The target is an EVE domain-containing protein from Chloroflexota.

Target sequence: MPRNYWMVVTSLENHRITCRNDFSVQGFRESLRKRVERMEVGDRMLFYLSPEQQFPASATVTSTFFIDHTEIWVPRSGQEVYPYRVHIEQVALLKEEEFLDAREIGPRMEYVKKWTPELWPLAFFGDLHLIPKKDFALIEDEMKKAESFK

Starting binder sequence: MEHIVSVFGLSVTEEDVEKNPDKVAQIAKERIKKRLGIKLDEKHLKVVVNVFLHALRNELSNEETLELFAFFLNMAFGLDIKLTLEDDNAQ

Computed backbone of the complex, before any changes:
């Protein structure tokens, strides 16, 4: 049973790497260890691309966390290897031309509404967020609609 | 153990911000003006409170919190500044 709904902020480059790695694992930097330790099998993930401001995919967590220092992703800064990881399984995975524009759908999220409209991108600052189930469902339902027009 | 954010010479917890939001915002306003030359008005102070709460609830590092403040200030004032922990500690 899903318990938590996570939003993962990543780059287009790292999203492409995750896709090439069979969309099977997601990694996090050391500072997020305590939050990654809370992840359980059946938790859900929504992916968000910064700075592109797009929603490309959703997934389900299929393992508890593990530590692996094998280099997979490109660090945003410094020499991060994202060693705190979980296994995942894709649910919605859009082609790049199908990515949802967060500028259009983001303002409908409960998670975003506490910010003034011109500053809405501040809501997504940080690599890992816990979002309301309602917001997750809103975005994933729109992704599934976009996916069906392939 | 409660998360602490330390930026602009100001150290706060979520409880500090929730119990004394106007005090926290006013100190931050004074420090940002002194260190950066940026004058915040009343609408910006509400955003400052939300920035601190966001950083505390998401357990952002001091460096990440400075990045978030830079993101806010750049958007609000049309700037292109970077705030680093090294520079913040030097002031």
């Amino acid at each position: 049973m899903p318990r938590n709904y996570w939003m993962v902020v990543t780059s287009l480059e790292n999203h492409r790497i995750t896709c090439r790695n069979d969309f099977s694992v997601q990694g996090f930097r050391e500072s997020l260890r305590k939050r990654v330790e809370r992840m359980e099998v059946g938790d859900r993930m929504l992916f968000y691309l910064s700075p592109e401001q797009q929603f490309p995919a959703s997934a389900t967590v299929t393992s508890t966390f593990f530590i692996d220092h094998t280099e997979i992703w490109v660090p945003r800064s410094g020499q991060e290897v994202y060693p705190y990881r979980v296994h995942i399984e894709q649910v919605a995975l859009l082609k790049e031309e199908e990515f949802l524009d967060a500028r259009e759908i983001g303002p409908r999220m409960e998670y975003v509404k506490k910010w003034t409209p011109e500053l809405w991108p501040l809501a997504f600052f940080g690599d890992l967020h816990l979002i309301p189930k309602k917001d997750f469902a809103l975005i994933e339902d729109e992704m599934k609609k976009a996916e069906s027009f392939k | 153990m409660e998360h602490i954010v330390s930026v602009f010479g100001l150290s706060v917890t979520e409880e500090d911000v929730e119990k004394n939001p106007d005090k926290v915002a006013q100190i931050a306003k004074e420090r940002i003006k002194k260190r950066l030359g940026i004058k915040l008005d009343e609408k910006h102070l509400k955003v400052v409170v939300n920035v601190f709460l966001h950083a505390l609830r998401n357990e952002l590092s001091n460096e990440e919190t400075l990045e978030l403040f830079a993101f806010f200030l750049n958007m609000a004032f049309g700037l292109d500044i970077k705030l680093t922990l090294e520079d913040d500690n030097a002031q």

Every structure and effect described here comes from computer predictions compared with one another, and none has been measured.

## Round 1: F72I

Phe72, in the binder's fourth helix, rests against the target's Leu119 and Leu122. Can isoleucine take its place? The substitution is expected to hurt badly, and the complex can no longer be modelled with confidence. Isoleucine is hydrophobic too, so the trouble may lie in its shape, which branches right next to the backbone.

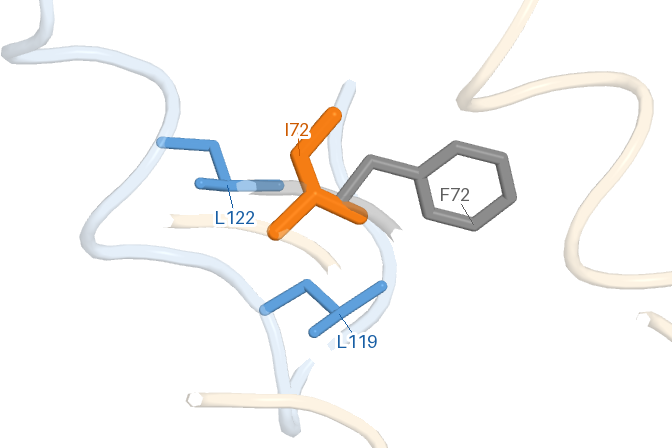
F72I beside Leu119 and Leu122, with the old side chain in gray, the new one in orange and target residues in blue. Dashes in these pictures mark polar contacts in a single prediction; the text counts only contacts that most of the models share.

## Round 2: R57P

The binder's Arg57, in the third helix, sits near another positive charge, the target's Lys114. What does proline do here? It is predicted to be deleterious. Pro57 makes no lasting contact with the target, and its tendency to disrupt helices probably outweighs any relief from charge repulsion.

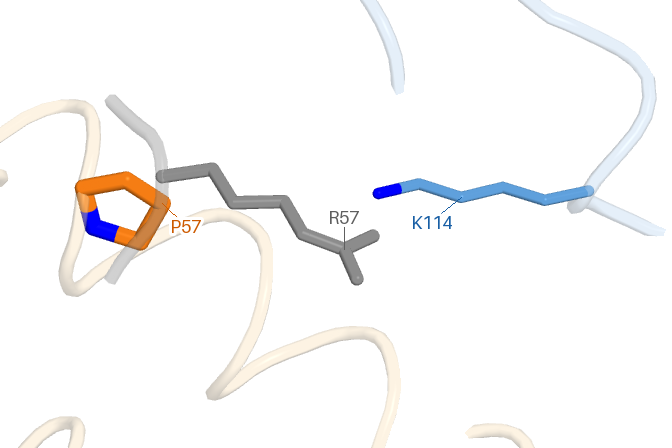
R57P near the target's Lys114.

## Round 3: F72L

Can leucine stand in for Phe72 against the target's Leu119 and Leu122? F72L is expected to hurt, though less than isoleucine. Leu72 still touches both target leucines, so the contacts alone don't explain the loss.

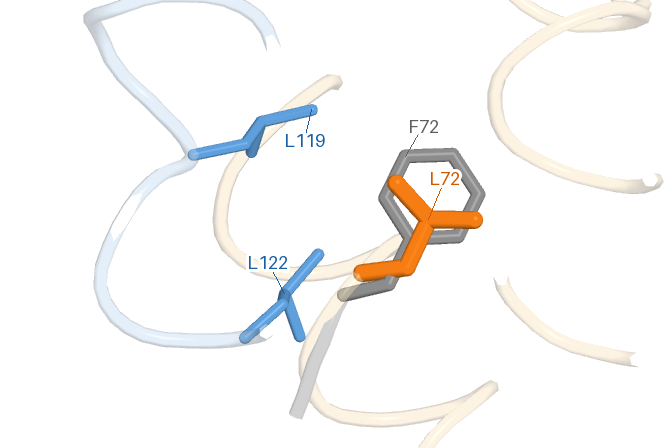
F72L with the target's Leu119 and Leu122.

## Round 4: F72P

What if proline replaces Phe72 beside that same pair of leucines? The prediction is neutral. Pro72 keeps both partners, while the binder's Met75 gains the target's Glu118 and its Phe71 loses Pro121. That is surprising for proline in a helix, and a local rearrangement may compensate. The starting design remains the incumbent, the best so far.

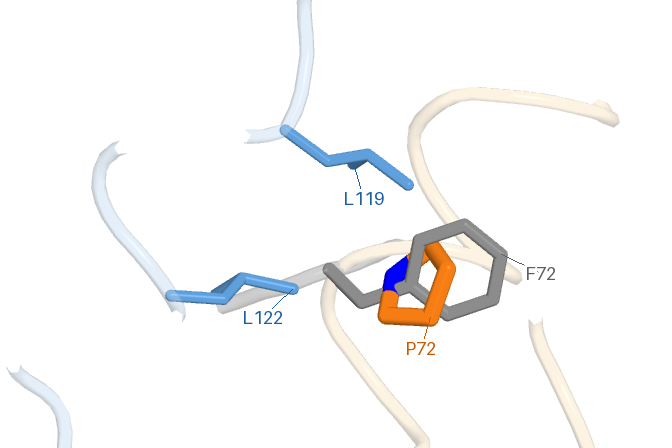
F72P with the target's Leu119 and Leu122.

## Round 5: N50G

Asn50, in the binder's third helix, lies against the target's Trp115. Does it need its side chain? Removing it with N50G is expected to hurt. Gly50 only grazes the tryptophan, and the binder's Arg57 is no longer close to Lys114. The lost side-chain contact is a plausible cause, and glycine also tends to loosen helices.

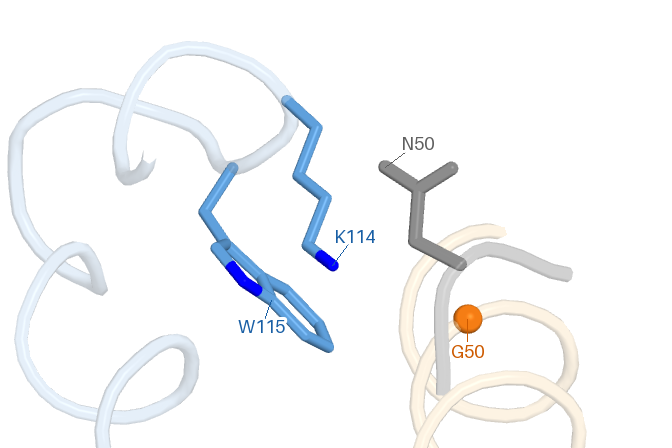
N50G with the target's Lys114 and Trp115.

## Round 6: V51T

The binder's Val51 also leans on the target's Trp115. How does threonine, similar in shape but carrying a hydroxyl, compare? V51T is expected to make little difference and is not kept. Thr51 only brushes the ring, which suggests that this contact contributes modestly.

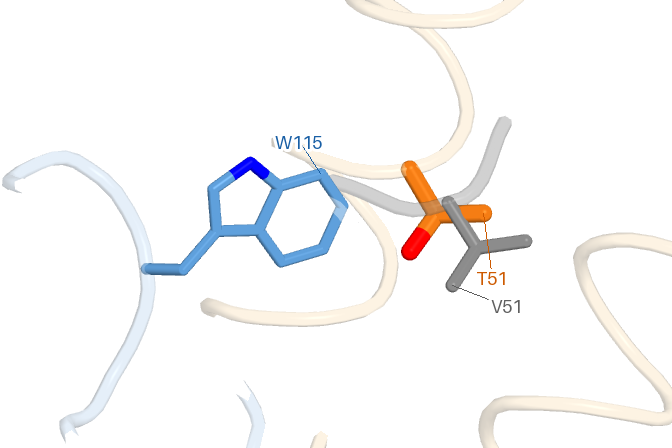
V51T next to the target's Trp115.

## Round 7: L68R

Leu68, in the binder's fourth helix, contacts the target's Phe125. What happens with arginine there? The change is predicted to be strongly deleterious, leaving no reliable model of the complex. A long, charged side chain is probably hard to accommodate in this hydrophobic spot.

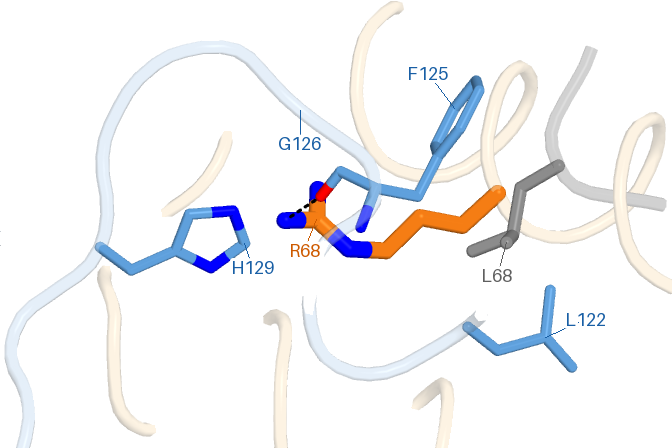
L68R with the target's Leu122, Phe125, Gly126 and His129.

## Round 8: N50Y

How does tyrosine fare in place of Asn50, against the target's Trp115? It is expected to hurt. Tyr50 touches both Lys114 and Trp115, but the binder's Asn58 loses its backbone hydrogen bond to the target's Arg35. The bulky ring may shift the helix, gaining contact in one place at a cost in another.

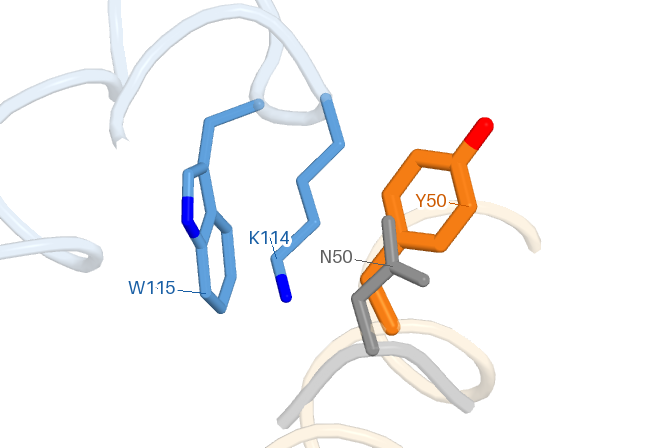
N50Y with the target's Lys114 and Trp115.

## Round 9: L68V

What does shortening Leu68 to valine do beside the target's Phe125? L68V is predicted to be neutral, so the incumbent stays. Val68 touches Leu122 as well as Phe125. Nearby, the binder's His54 gains a hydrogen bond to the backbone of Leu122 and its Phe71 reaches Leu119, while its Phe72 loses Leu122. A smaller hydrophobic residue seems acceptable, with gains and losses roughly cancelling.

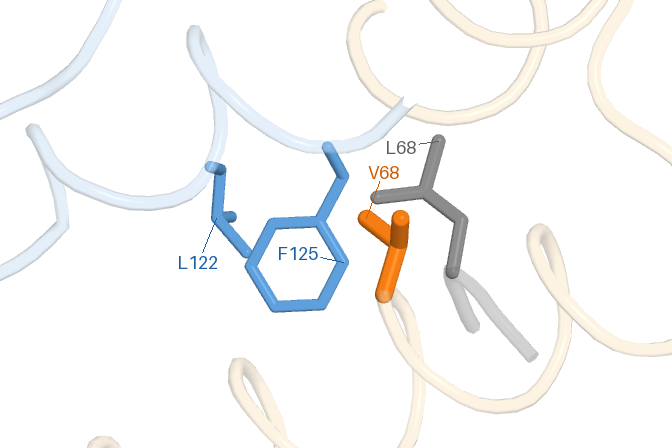
L68V with the target's Leu122 and Phe125.

## Round 10: F71V

Phe71, in the binder's fourth helix, spans the target's Pro121, Leu122 and Phe125. What comes of trading it for valine? This substitution is expected to help, and F71V becomes the incumbent. Val71 keeps Leu122 and Phe125 but gives up Pro121, and the binder's Phe72 loses Leu122. Since the gain comes with less contact, the ring may have been crowding the surface.

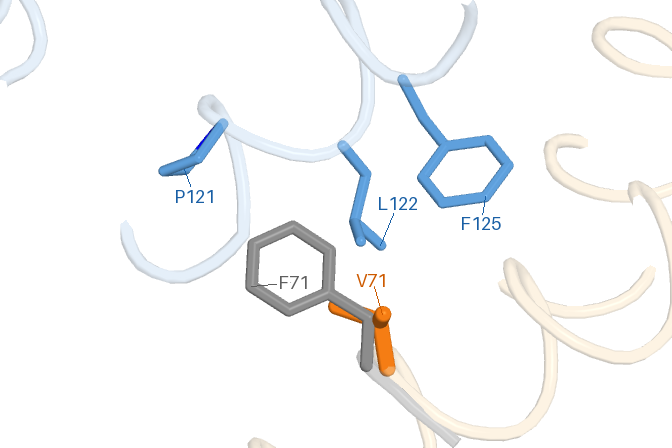
F71V with the target's Pro121, Leu122 and Phe125.

## Round 11: L68Q

In the new incumbent, Leu68 touches the target's Leu122 and Phe125. Will glutamine serve there? L68Q is predicted to be deleterious. Gln68 stays against Phe125 and hydrogen-bonds to the backbone of Leu122, but the binder's Leu60 loses its contact with Phe125. Together with arginine and valine, this suggests that the site prefers a nonpolar side chain, even when a hydrogen bond is available.

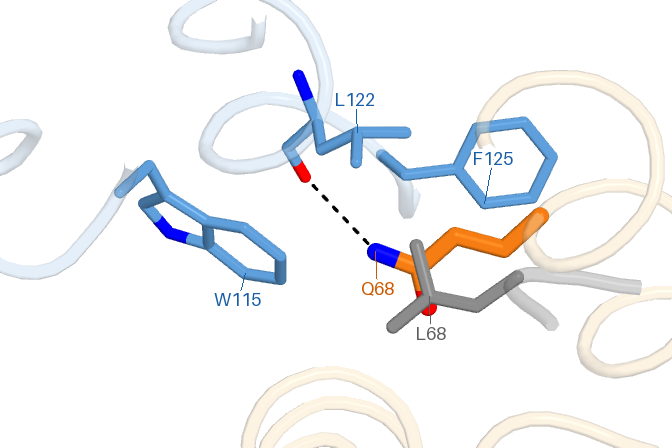
L68Q with the target's Trp115, Leu122 and Phe125.

## Round 12: N50A

Asn50 now hydrogen-bonds to the backbone of the target's Lys114, besides lying against Trp115. Can helix-friendly alanine replace it? N50A is expected to hurt a great deal. Ala50 keeps the tryptophan contact but cannot make the hydrogen bond. Glycine and tyrosine also fell short, in the starting design, so asparagine's compact amide seems to matter.

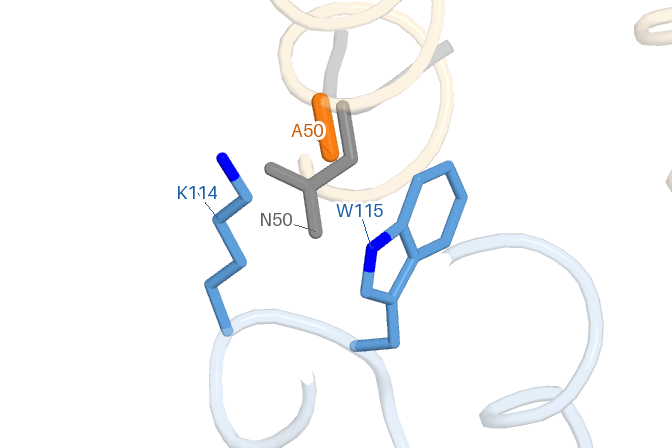
N50A with the target's Lys114 and Trp115.

## Round 13: F72Y

With valine next door, Phe72 touches only the target's Leu119. What does adding a hydroxyl to its ring do? F72Y is predicted to be beneficial and joins F71V in the incumbent. Tyr72 reaches both Leu119 and Leu122, which may account for the gain. That cannot be the whole story at this position, since leucine touched both and fell short, while proline held level without an aromatic ring.

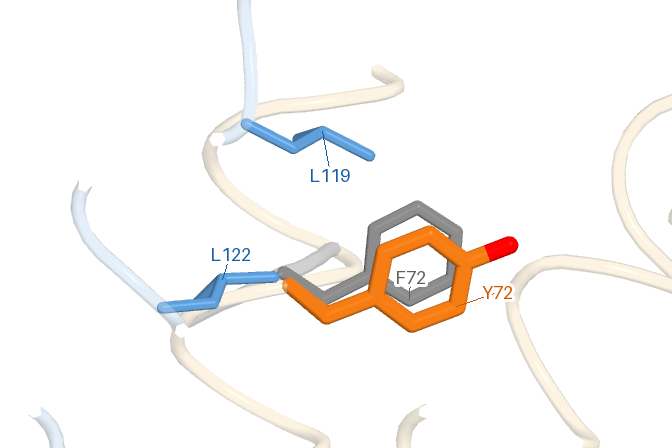
F72Y with the target's Leu119 and Leu122.

## Round 14: V71K

The binder's Val71 is now in contact with just the target's Leu122. How does lysine do in its place? V71K is expected to help and is carried forward. Lys71 touches both Leu122 and Phe125. Its slender hydrocarbon stem can probably lie along these residues while the charged tip stays in water.

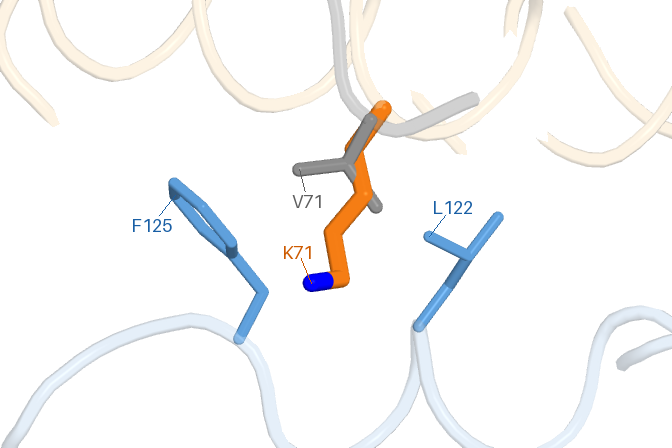
V71K with the target's Leu122 and Phe125.

## Round 15: N58H

Asn58, in the binder's third helix, hydrogen-bonds through its backbone to the target's Arg35 and also bonds to Tyr111. What changes with histidine? The prediction is beneficial, and N58H enters the incumbent.

His58 hydrogen-bonds to Arg35 and nestles against both Arg35 and His129, while the binder's Arg57 gains a backbone hydrogen bond to Arg35. The Tyr111 bond goes, as do the contacts of the binder's Leu68 with Leu122 and its Lys71 with Phe125. A ring that offers both a flat face and hydrogen bonding apparently outweighs those losses.

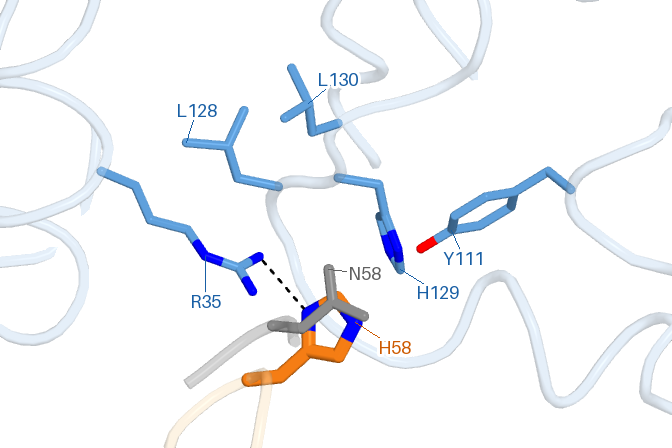
N58H with the target's Arg35, Tyr111, Leu128, His129 and Leu130.

## Round 16: E59R

Glu59, in the loop between the binder's third and fourth helices, has no consistent partner on the target. What does reversing its charge do? E59R is expected to hurt severely, and the binder can no longer be placed with confidence. Direct contacts don't explain this, though repulsion from the target's nearby Lys34 and Arg35 is a possibility.

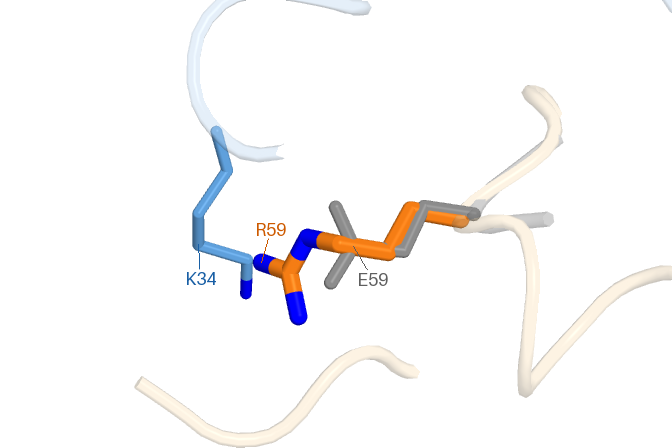
E59R near the target's Lys34, with the variant laid onto the earlier design's pose.

## Round 17: K71Y

Lys71 in the incumbent rests on the target's Leu122. How does tyrosine compare? K71Y is predicted to be deleterious, so lysine stays. Tyr71 covers Pro121, Leu122 and Phe125, just as the original phenylalanine did. Each aromatic residue loses its comparison with a slimmer one, which again suggests crowding, perhaps around Pro121.

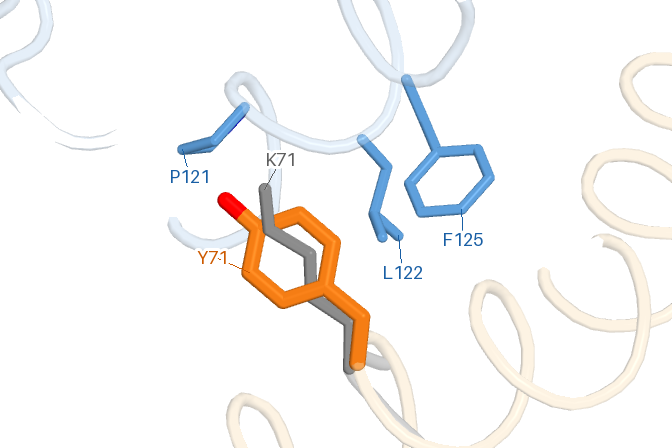
K71Y with the target's Pro121, Leu122 and Phe125.

## What this target wants

The best design overall carries N58H, F71K (by way of valine) and F72Y. It is predicted to be much better than the starting binder, with a confidently modelled interface.

Final binder sequence: MEHIVSVFGLSVTEEDVEKNPDKVAQIAKERIKKRLGIKLDEKHLKVVVNVFLHALRHELSNEETLELFAKYLNMAFGLDIKLTLEDDNAQ

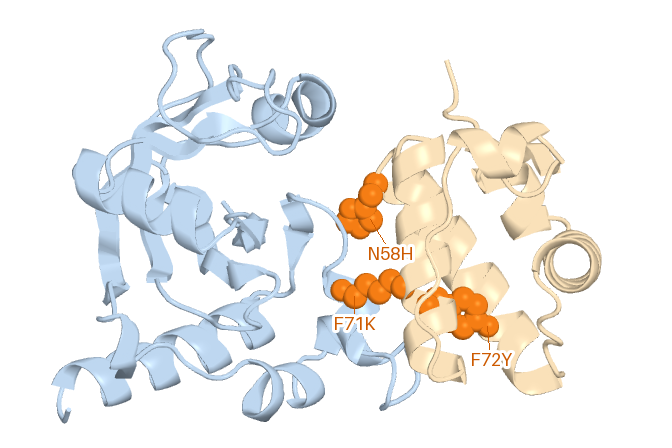
The whole final complex, with the target in pale blue, the binder in pale orange and the side chains that differ from the start as orange spheres.

The predictions favor a binder that covers the target's hydrophobic Trp115, Leu119, Leu122 and Phe125, with polar contacts around the edges. In the third helix, Val47, Asn50, Val51 and His54 gather around Trp115. Position 50 does best as asparagine, while 51 tolerates threonine. Histidine is preferred at 58, where it meets the target's Arg35 and His129.

In the fourth helix, the predictions favor a nonpolar leucine or valine at 68 against Phe125, a slender lysine at 71 against Leu122, and tyrosine at 72 across Leu119 and Leu122. Other modelled anchors on the binder were never varied, including the hydrogen bond from His54 to the backbone of Phe125, the salt bridge from Glu64 to Arg29, and the packing of Leu60, Glu67 and Met75.

The choices to avoid, by these predictions, are glycine, alanine or tyrosine at 50, proline at 57, arginine at 59, arginine or glutamine at 68, phenylalanine or tyrosine at 71, and isoleucine or leucine at 72. Extra contact alone is a poor guide, since tyrosine touches more of the target at both 50 and 71 and is expected to hurt in each place.